Editing a minibinder against an AsnC/Lrp ligand-binding domain

The target was a protein from Pseudomonadota containing the ligand-binding domain of an AsnC/Lrp transcription regulator. Its site combined strands available for backbone pairing with hydrophobic side chains on neighboring helices.

Target sequence: MIVVRVFASMKRTFAQCALIAQCYYVAGEWDFVLVLNVRNMDQYTELTRELFFSNNNVKRFKTLVSMSSVKVVSGVPVDVVEE

Starting binder sequence: PPNNKVYVAEFNRNAEEDDDGDAAEARARARFLSRLRRIGRAIGGLPVRIIVFVKRNEEPDQQ

Backbone model:
């Protein structure tokens, strides 16, 4: 059985991270789309070192930070602010 | 049109550098981390949702 070691390792790493709420393997120019909910940006910064910088399997990543929620369909109590 | 404030930080390991990739990678990492620190100060320590797009390294060519 031949397994793409880099891809399987990345999937396992992301699946095991408690701060990653959603992880999608996607078609196109990117391989994964992650959704994280963090207590503050320092927590995310520490996580990037463990998930991305210490992992030579990651070529690039792009971080988008939502300043406020415009609409949240799932209604999570911590993040529910509707206008 | 001024309608969105989206904080964006990007890191590219840039395996395409012709010379010393380690030094270039370290600078890119420092810029990314400096950007995150600035974003963190602007947010003021509040909980935040983050969306990350990730690209893995290329597989070796089989040509």
């Amino acid at each position: 059985m031949i397994v793409v070691r880099v891809f399987a390792s990345m999937k396992r790493t992301f699946a095991q991270c408690a701060l990653i709420a959603q992880c999608y393997y996607v078609a196109g120019e990117w391989d994964f789309v992650l959704v994280l909910n963090v207590r503050n940006m320092d927590q995310y910064t520490e996580l990037t070192r463990e998930l991305f910088f210490s992992n030579n399997n990651v070529k690039r990543f792009k971080t988008l930070v939502s300043m406020s929620s415009v609409k949240v369909v799932s209604g999570v109590p911590v993040d529910v602010v509707e206008e | 049109p001024p309608n969105n404030k989206v904080y964006v930080a990007e890191f590219n390991r840039n395996a395409e550098e012709d010379d010393d990739g380690d030094a270039a990678e370290a600078r890119a990492r420092a810029r990314f981390l400096s950007r995150l620190r600035r974003i963190g100060r602007a947010i003021g320590g509040l909980p935040v949702r983050i969306i990350v797009f990730v690209k893995r390294n290329e597989e070796p060519d089989q040509q």

The 63-residue binder paired two strands with the target and laid a helix against target M41, Y44 and F53. All structures and outcomes here reflect a computer's prediction of the interface, not a laboratory measurement. Each variant was made from the running best and compared with it; edits always name binder residues.

The first variant, A9L, R49W, R56L and E59D, had weaker predicted binding. Binder W49 lost arginine's hydrogen bond to target N37, while binder L56 gained contact with target F7. These mixed changes singled out no cause.

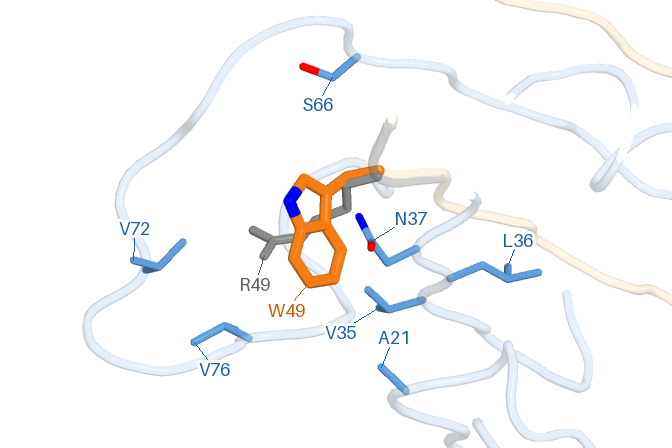
R49W beside target V35, N37 and S66, with the old side chain gray, the new one orange and target residues blue. The close-ups each come from a single predicted structure, whose polar contacts are dashed; a bond that most other predictions lack is treated as absent in the text.

Y7F, F11Y, L36Q and I51M together were expected to hurt greatly. Binder F7 lost a backbone hydrogen bond to target V65. Binder Q36 gained a hydrogen bond to target T45, but both it and binder Y11 brought polar groups against aromatic target residues, a plausible cost.

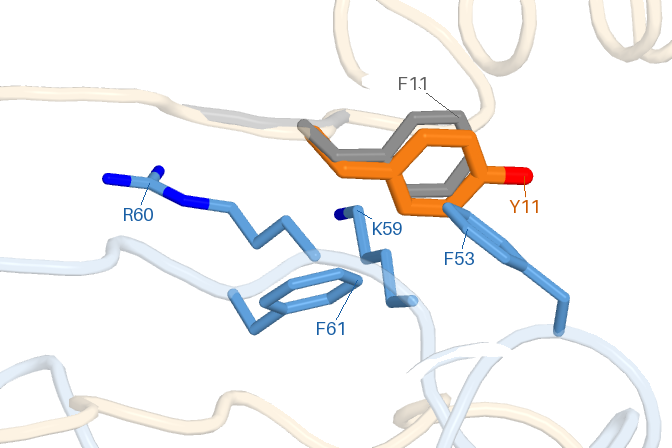
F11Y beside target F53 and F61.

With R29H, R49I, V54M and K55T, predicted binding was much weaker. The binder shifted, and its second strand changed partners. Binder V54 had nestled among target F14, L34, F52 and V58, whereas methionine lay against target W30, K59 and R60, perhaps too long for the original space. The salt bridge from binder K55 to target D31 also disappeared.

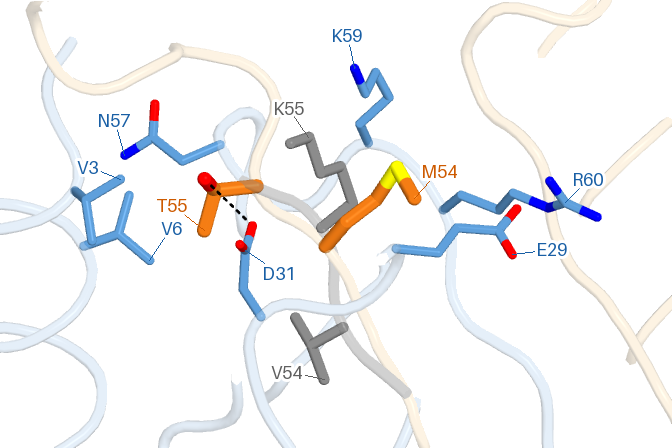
V54M and K55T near target D31, K59 and R60, with the old binder laid onto the new pose.

A9I, E16R, V52F and K55H also weakened predicted binding sharply. Binder F52 occupied valine's place among target L34, L36, Y44, F52 and F61, possibly crowding that pocket. Binder H55 replaced the salt bridge to target D31 with a hydrogen bond.

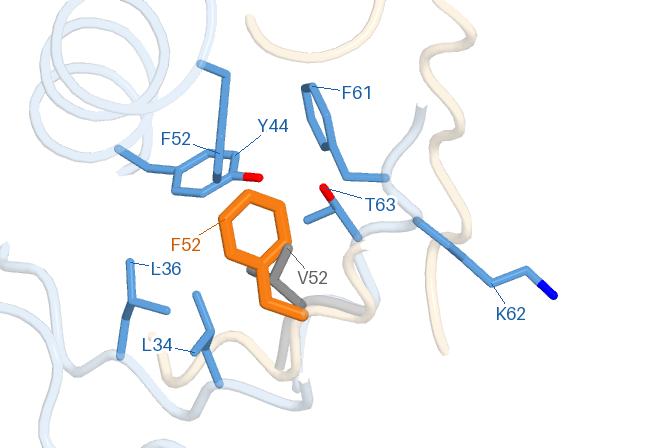
V52F among target L34, L36, Y44, F52 and F61.

The variant carrying Y7D, E10P, R49K and V52D was predicted to bind far more weakly. Binder D52 hydrogen-bonded to target Y44 and T63, probably too little compensation for burying a charge. Along the binder's first strand, backbone bonds to target V65 and T63 slipped by one residue.

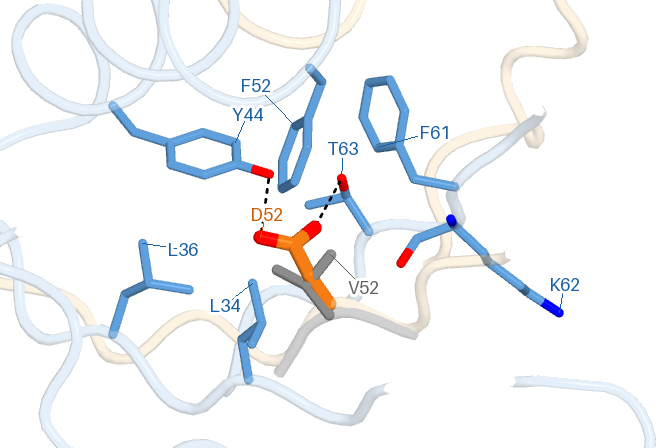
V52D among target L34, Y44, F52 and T63.

Combining E10T, F11D, R49N and I51F was expected to hurt badly. Binder D11 lost phenylalanine's contact with target F53 and its backbone bond to target F61, which likely loosened the first strand. Binder T10 also let go of target K62, and binder N49 of target V35 and N37.

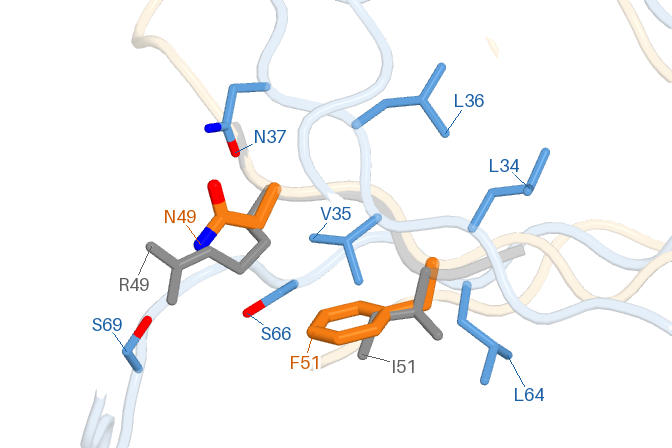
R49N and I51F near target V35, N37 and S66.

K5R, S34A, V48A and I51V left predicted binding about the same. Binder A48 no longer touched target V65, but binder positions 48 and 51 kept their backbone bonds to target V38 and L64. Strand pairing seemed to matter more there than side-chain bulk.

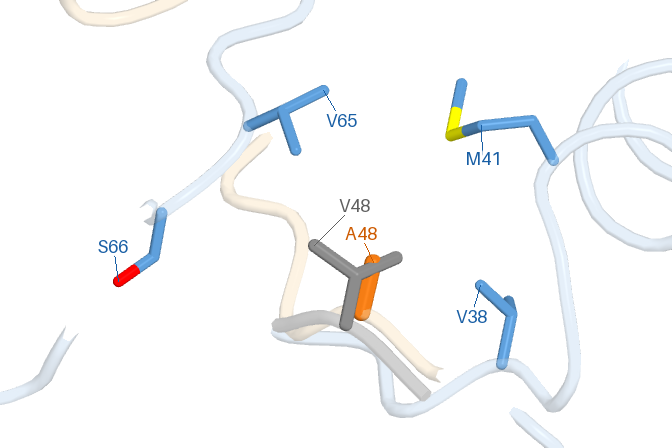
V48A near target V38 and V65.

V8M, E10K, N14Y and L46T made little difference to predicted binding. Binder M8 reached target L64, and binder Y14 leaned on target K59. Binder position 10 stayed against target K62 despite its reversed charge, suggesting that an acid was not essential there.

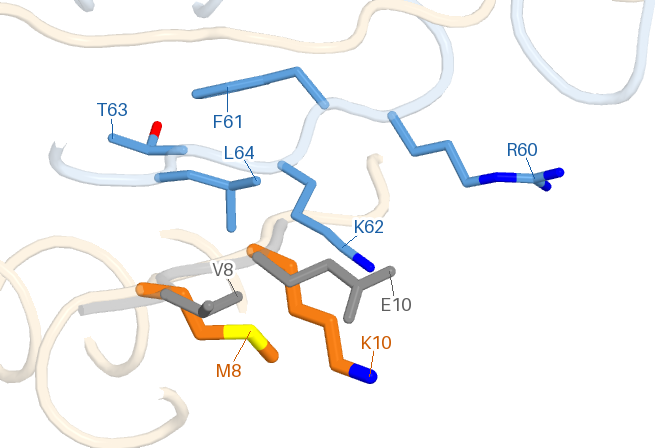
V8M and E10K near target K62 and L64.

Predicted binding held roughly steady with E10V, I43L, R49T and E59N. Binder T49 preserved the hydrogen bond to target N37, so a small polar residue could apparently stand in for arginine. In the helix, binder L43 traded target M67 for V65, another hydrophobic partner.

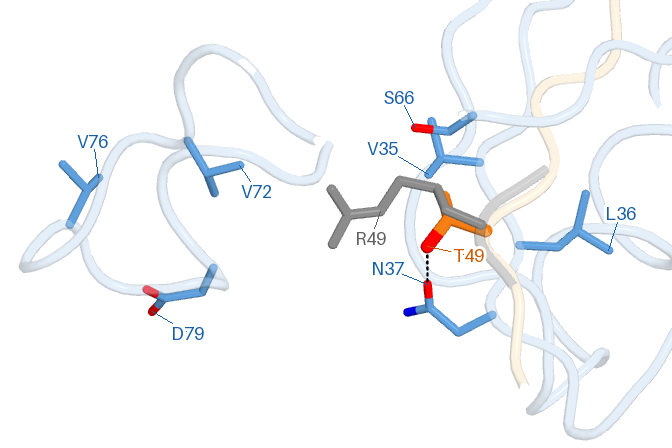
R49T beside target V35, N37 and S66.

Y7S, R49Q, F53Y and K55I gave weaker predicted binding. Binder Y53 kept phenylalanine's contacts, but binder S7 lost tyrosine's packing against target V65 and M67, and binder I55 could not form a salt bridge with target D31. Either loss could have contributed.

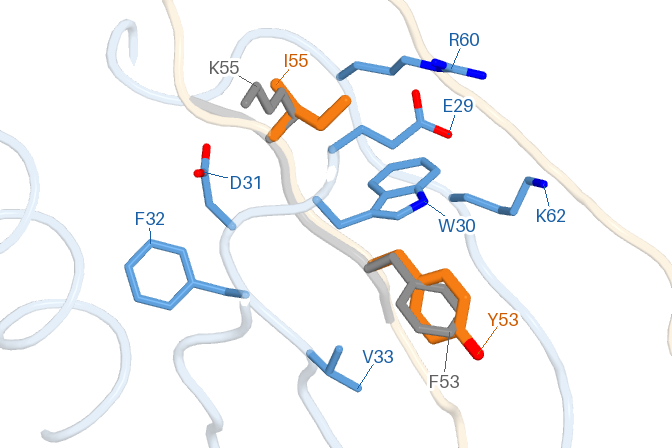
K55I and F53Y near target W30, D31 and K62.

V48A, I51T, V52T and F53L were expected neither to help nor to hurt appreciably. Binder T52 hydrogen-bonded to target Y44 and still touched target F52 and F61. Being uncharged and shaped like valine, threonine probably suited this pocket better than aspartate or phenylalanine. Binder L53 retained contact with target W30 and V33.

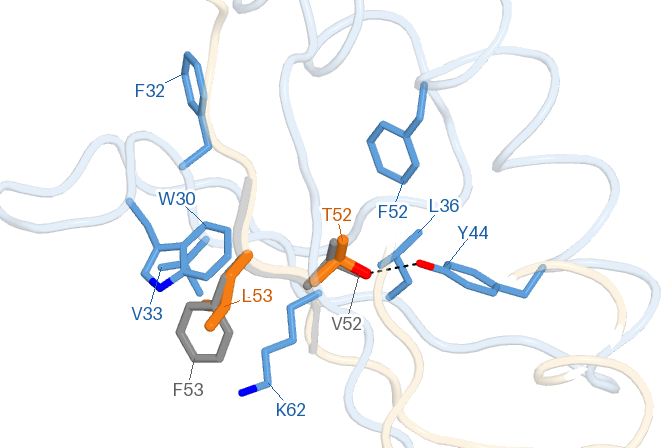
V52T and F53L near target W30, V33, Y44 and F52.

A9V, F11Y, L33F and P47L lowered predicted binding strength. The edited residues kept their partners, and binder F33 added target T45 and R49, so the contacts offered no clear explanation. Both variants containing F11Y fared poorly, hinting that the added hydroxyl was unwelcome.

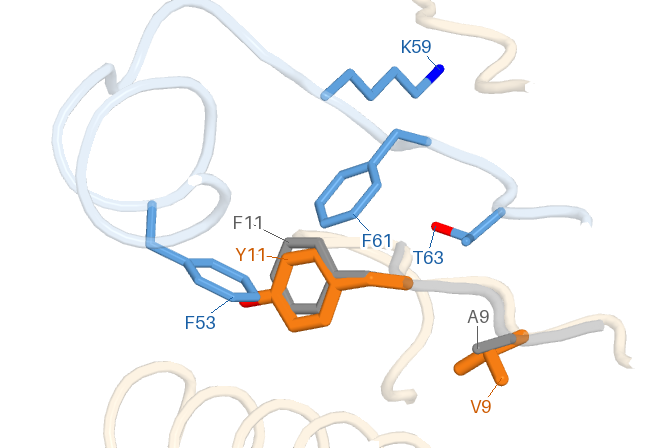
F11Y and A9V near target F53, F61 and T63.

With V48A, I50V, I51V and K55R, predicted binding was essentially unchanged, and the starting design remained the running best. Binder V50 lost target V38 and M41 but kept its backbone pairing. Binder R55 preserved the salt bridge to target D31, consistent with a need for positive charge.

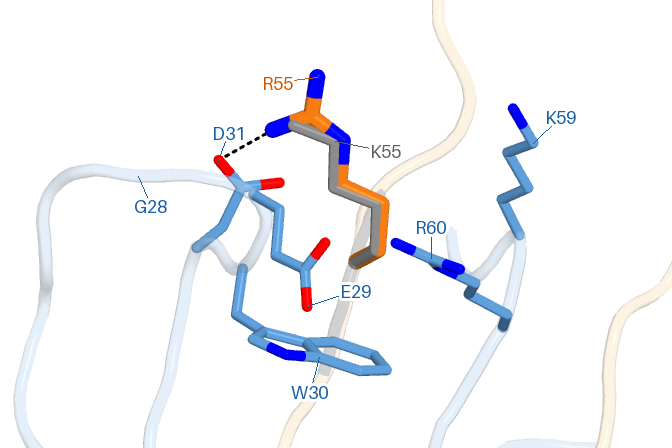
K55R beside target E29, W30 and D31.

V6I, I43L, R56A and E58T produced stronger predicted binding and were all carried forward in the new running best. Binder T58 gave up glutamate's salt bridge to target K59 and settled against target V3 and F7, while binder A56 added target F7 and kept M10. Small, uncharged residues plausibly suited this hydrophobic helix face. Binder I6 made no lasting contact, and I43L had appeared earlier without a gain, although no edit was tested alone.

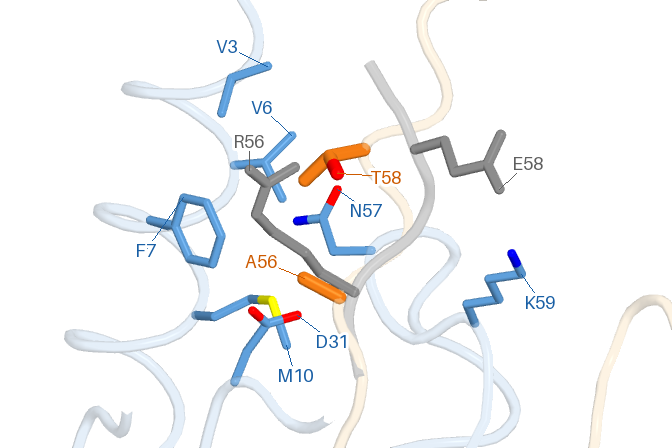
R56A and E58T near target V3, F7, M10 and K59.

Adding K5R, L46R, I51V and Q62N was expected to help, and this variant became the running best. The contacts did not explain why. Binder V51 kept its backbone bond to target L64, binder R46 only grazed target R39 and N40, and the other edited residues had no consistent partners.

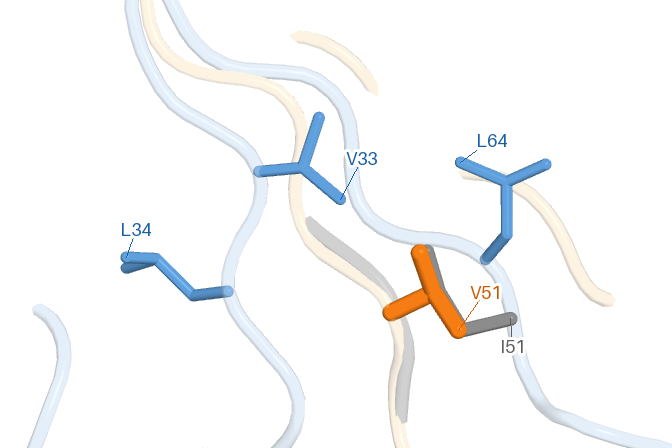
I51V near target V33, L34 and L64.

V51T, A56R, T58D and N62Q weakened predicted binding and were not kept. Binder R56 formed a salt bridge with target D31 but lost target F7, and binder D58 left target V3 and F7 altogether. This supported the inference that the patch preferred uncharged partners.

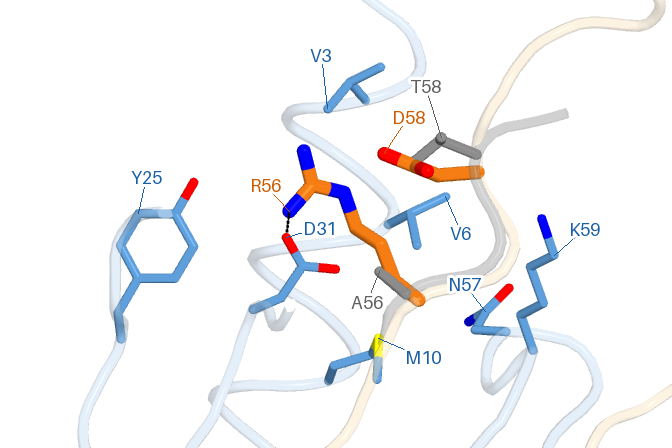
A56R and T58D near target V3, M10 and D31.

The best design overall carried K5R, V6I, I43L, L46R, I51V, R56A, E58T and Q62N. Its interface was modelled with confidence, and its predicted binding was stronger than the starting design's.

Final binder sequence: PPNNRIYVAEFNRNAEEDDDGDAAEARARARFLSRLRRIGRALGGRPVRIVVFVKANTEPDNQ

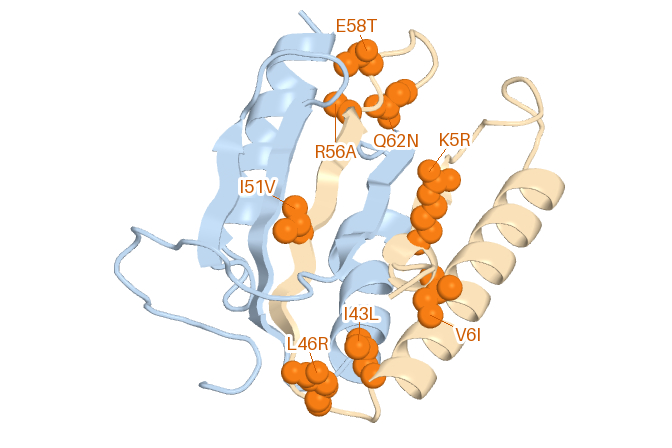
The final complex, with the target pale blue, the binder pale orange and side chains that differ from the start as orange spheres.

For this target, the predictions favored backbone pairing through binder positions 7, 9, 11 and 48 to 55, backed by hydrophobic helix residues at 32, 36 and 43. Because edits came in groups, individual preferences remained inferences. On the binder, they pointed to tyrosine at 7, phenylalanine at 11, a compact uncharged residue at 52, valine at 54 and a positive charge at 55 facing target D31. Small, uncharged residues at binder 56 and 58 were favored against target V3, F7 and M10. The changes to avoid in the binder were added polarity at 11 or 36, bulk or charge at 52, a longer side chain at 54, loss of the charge at 55, and charged residues at 56 and 58.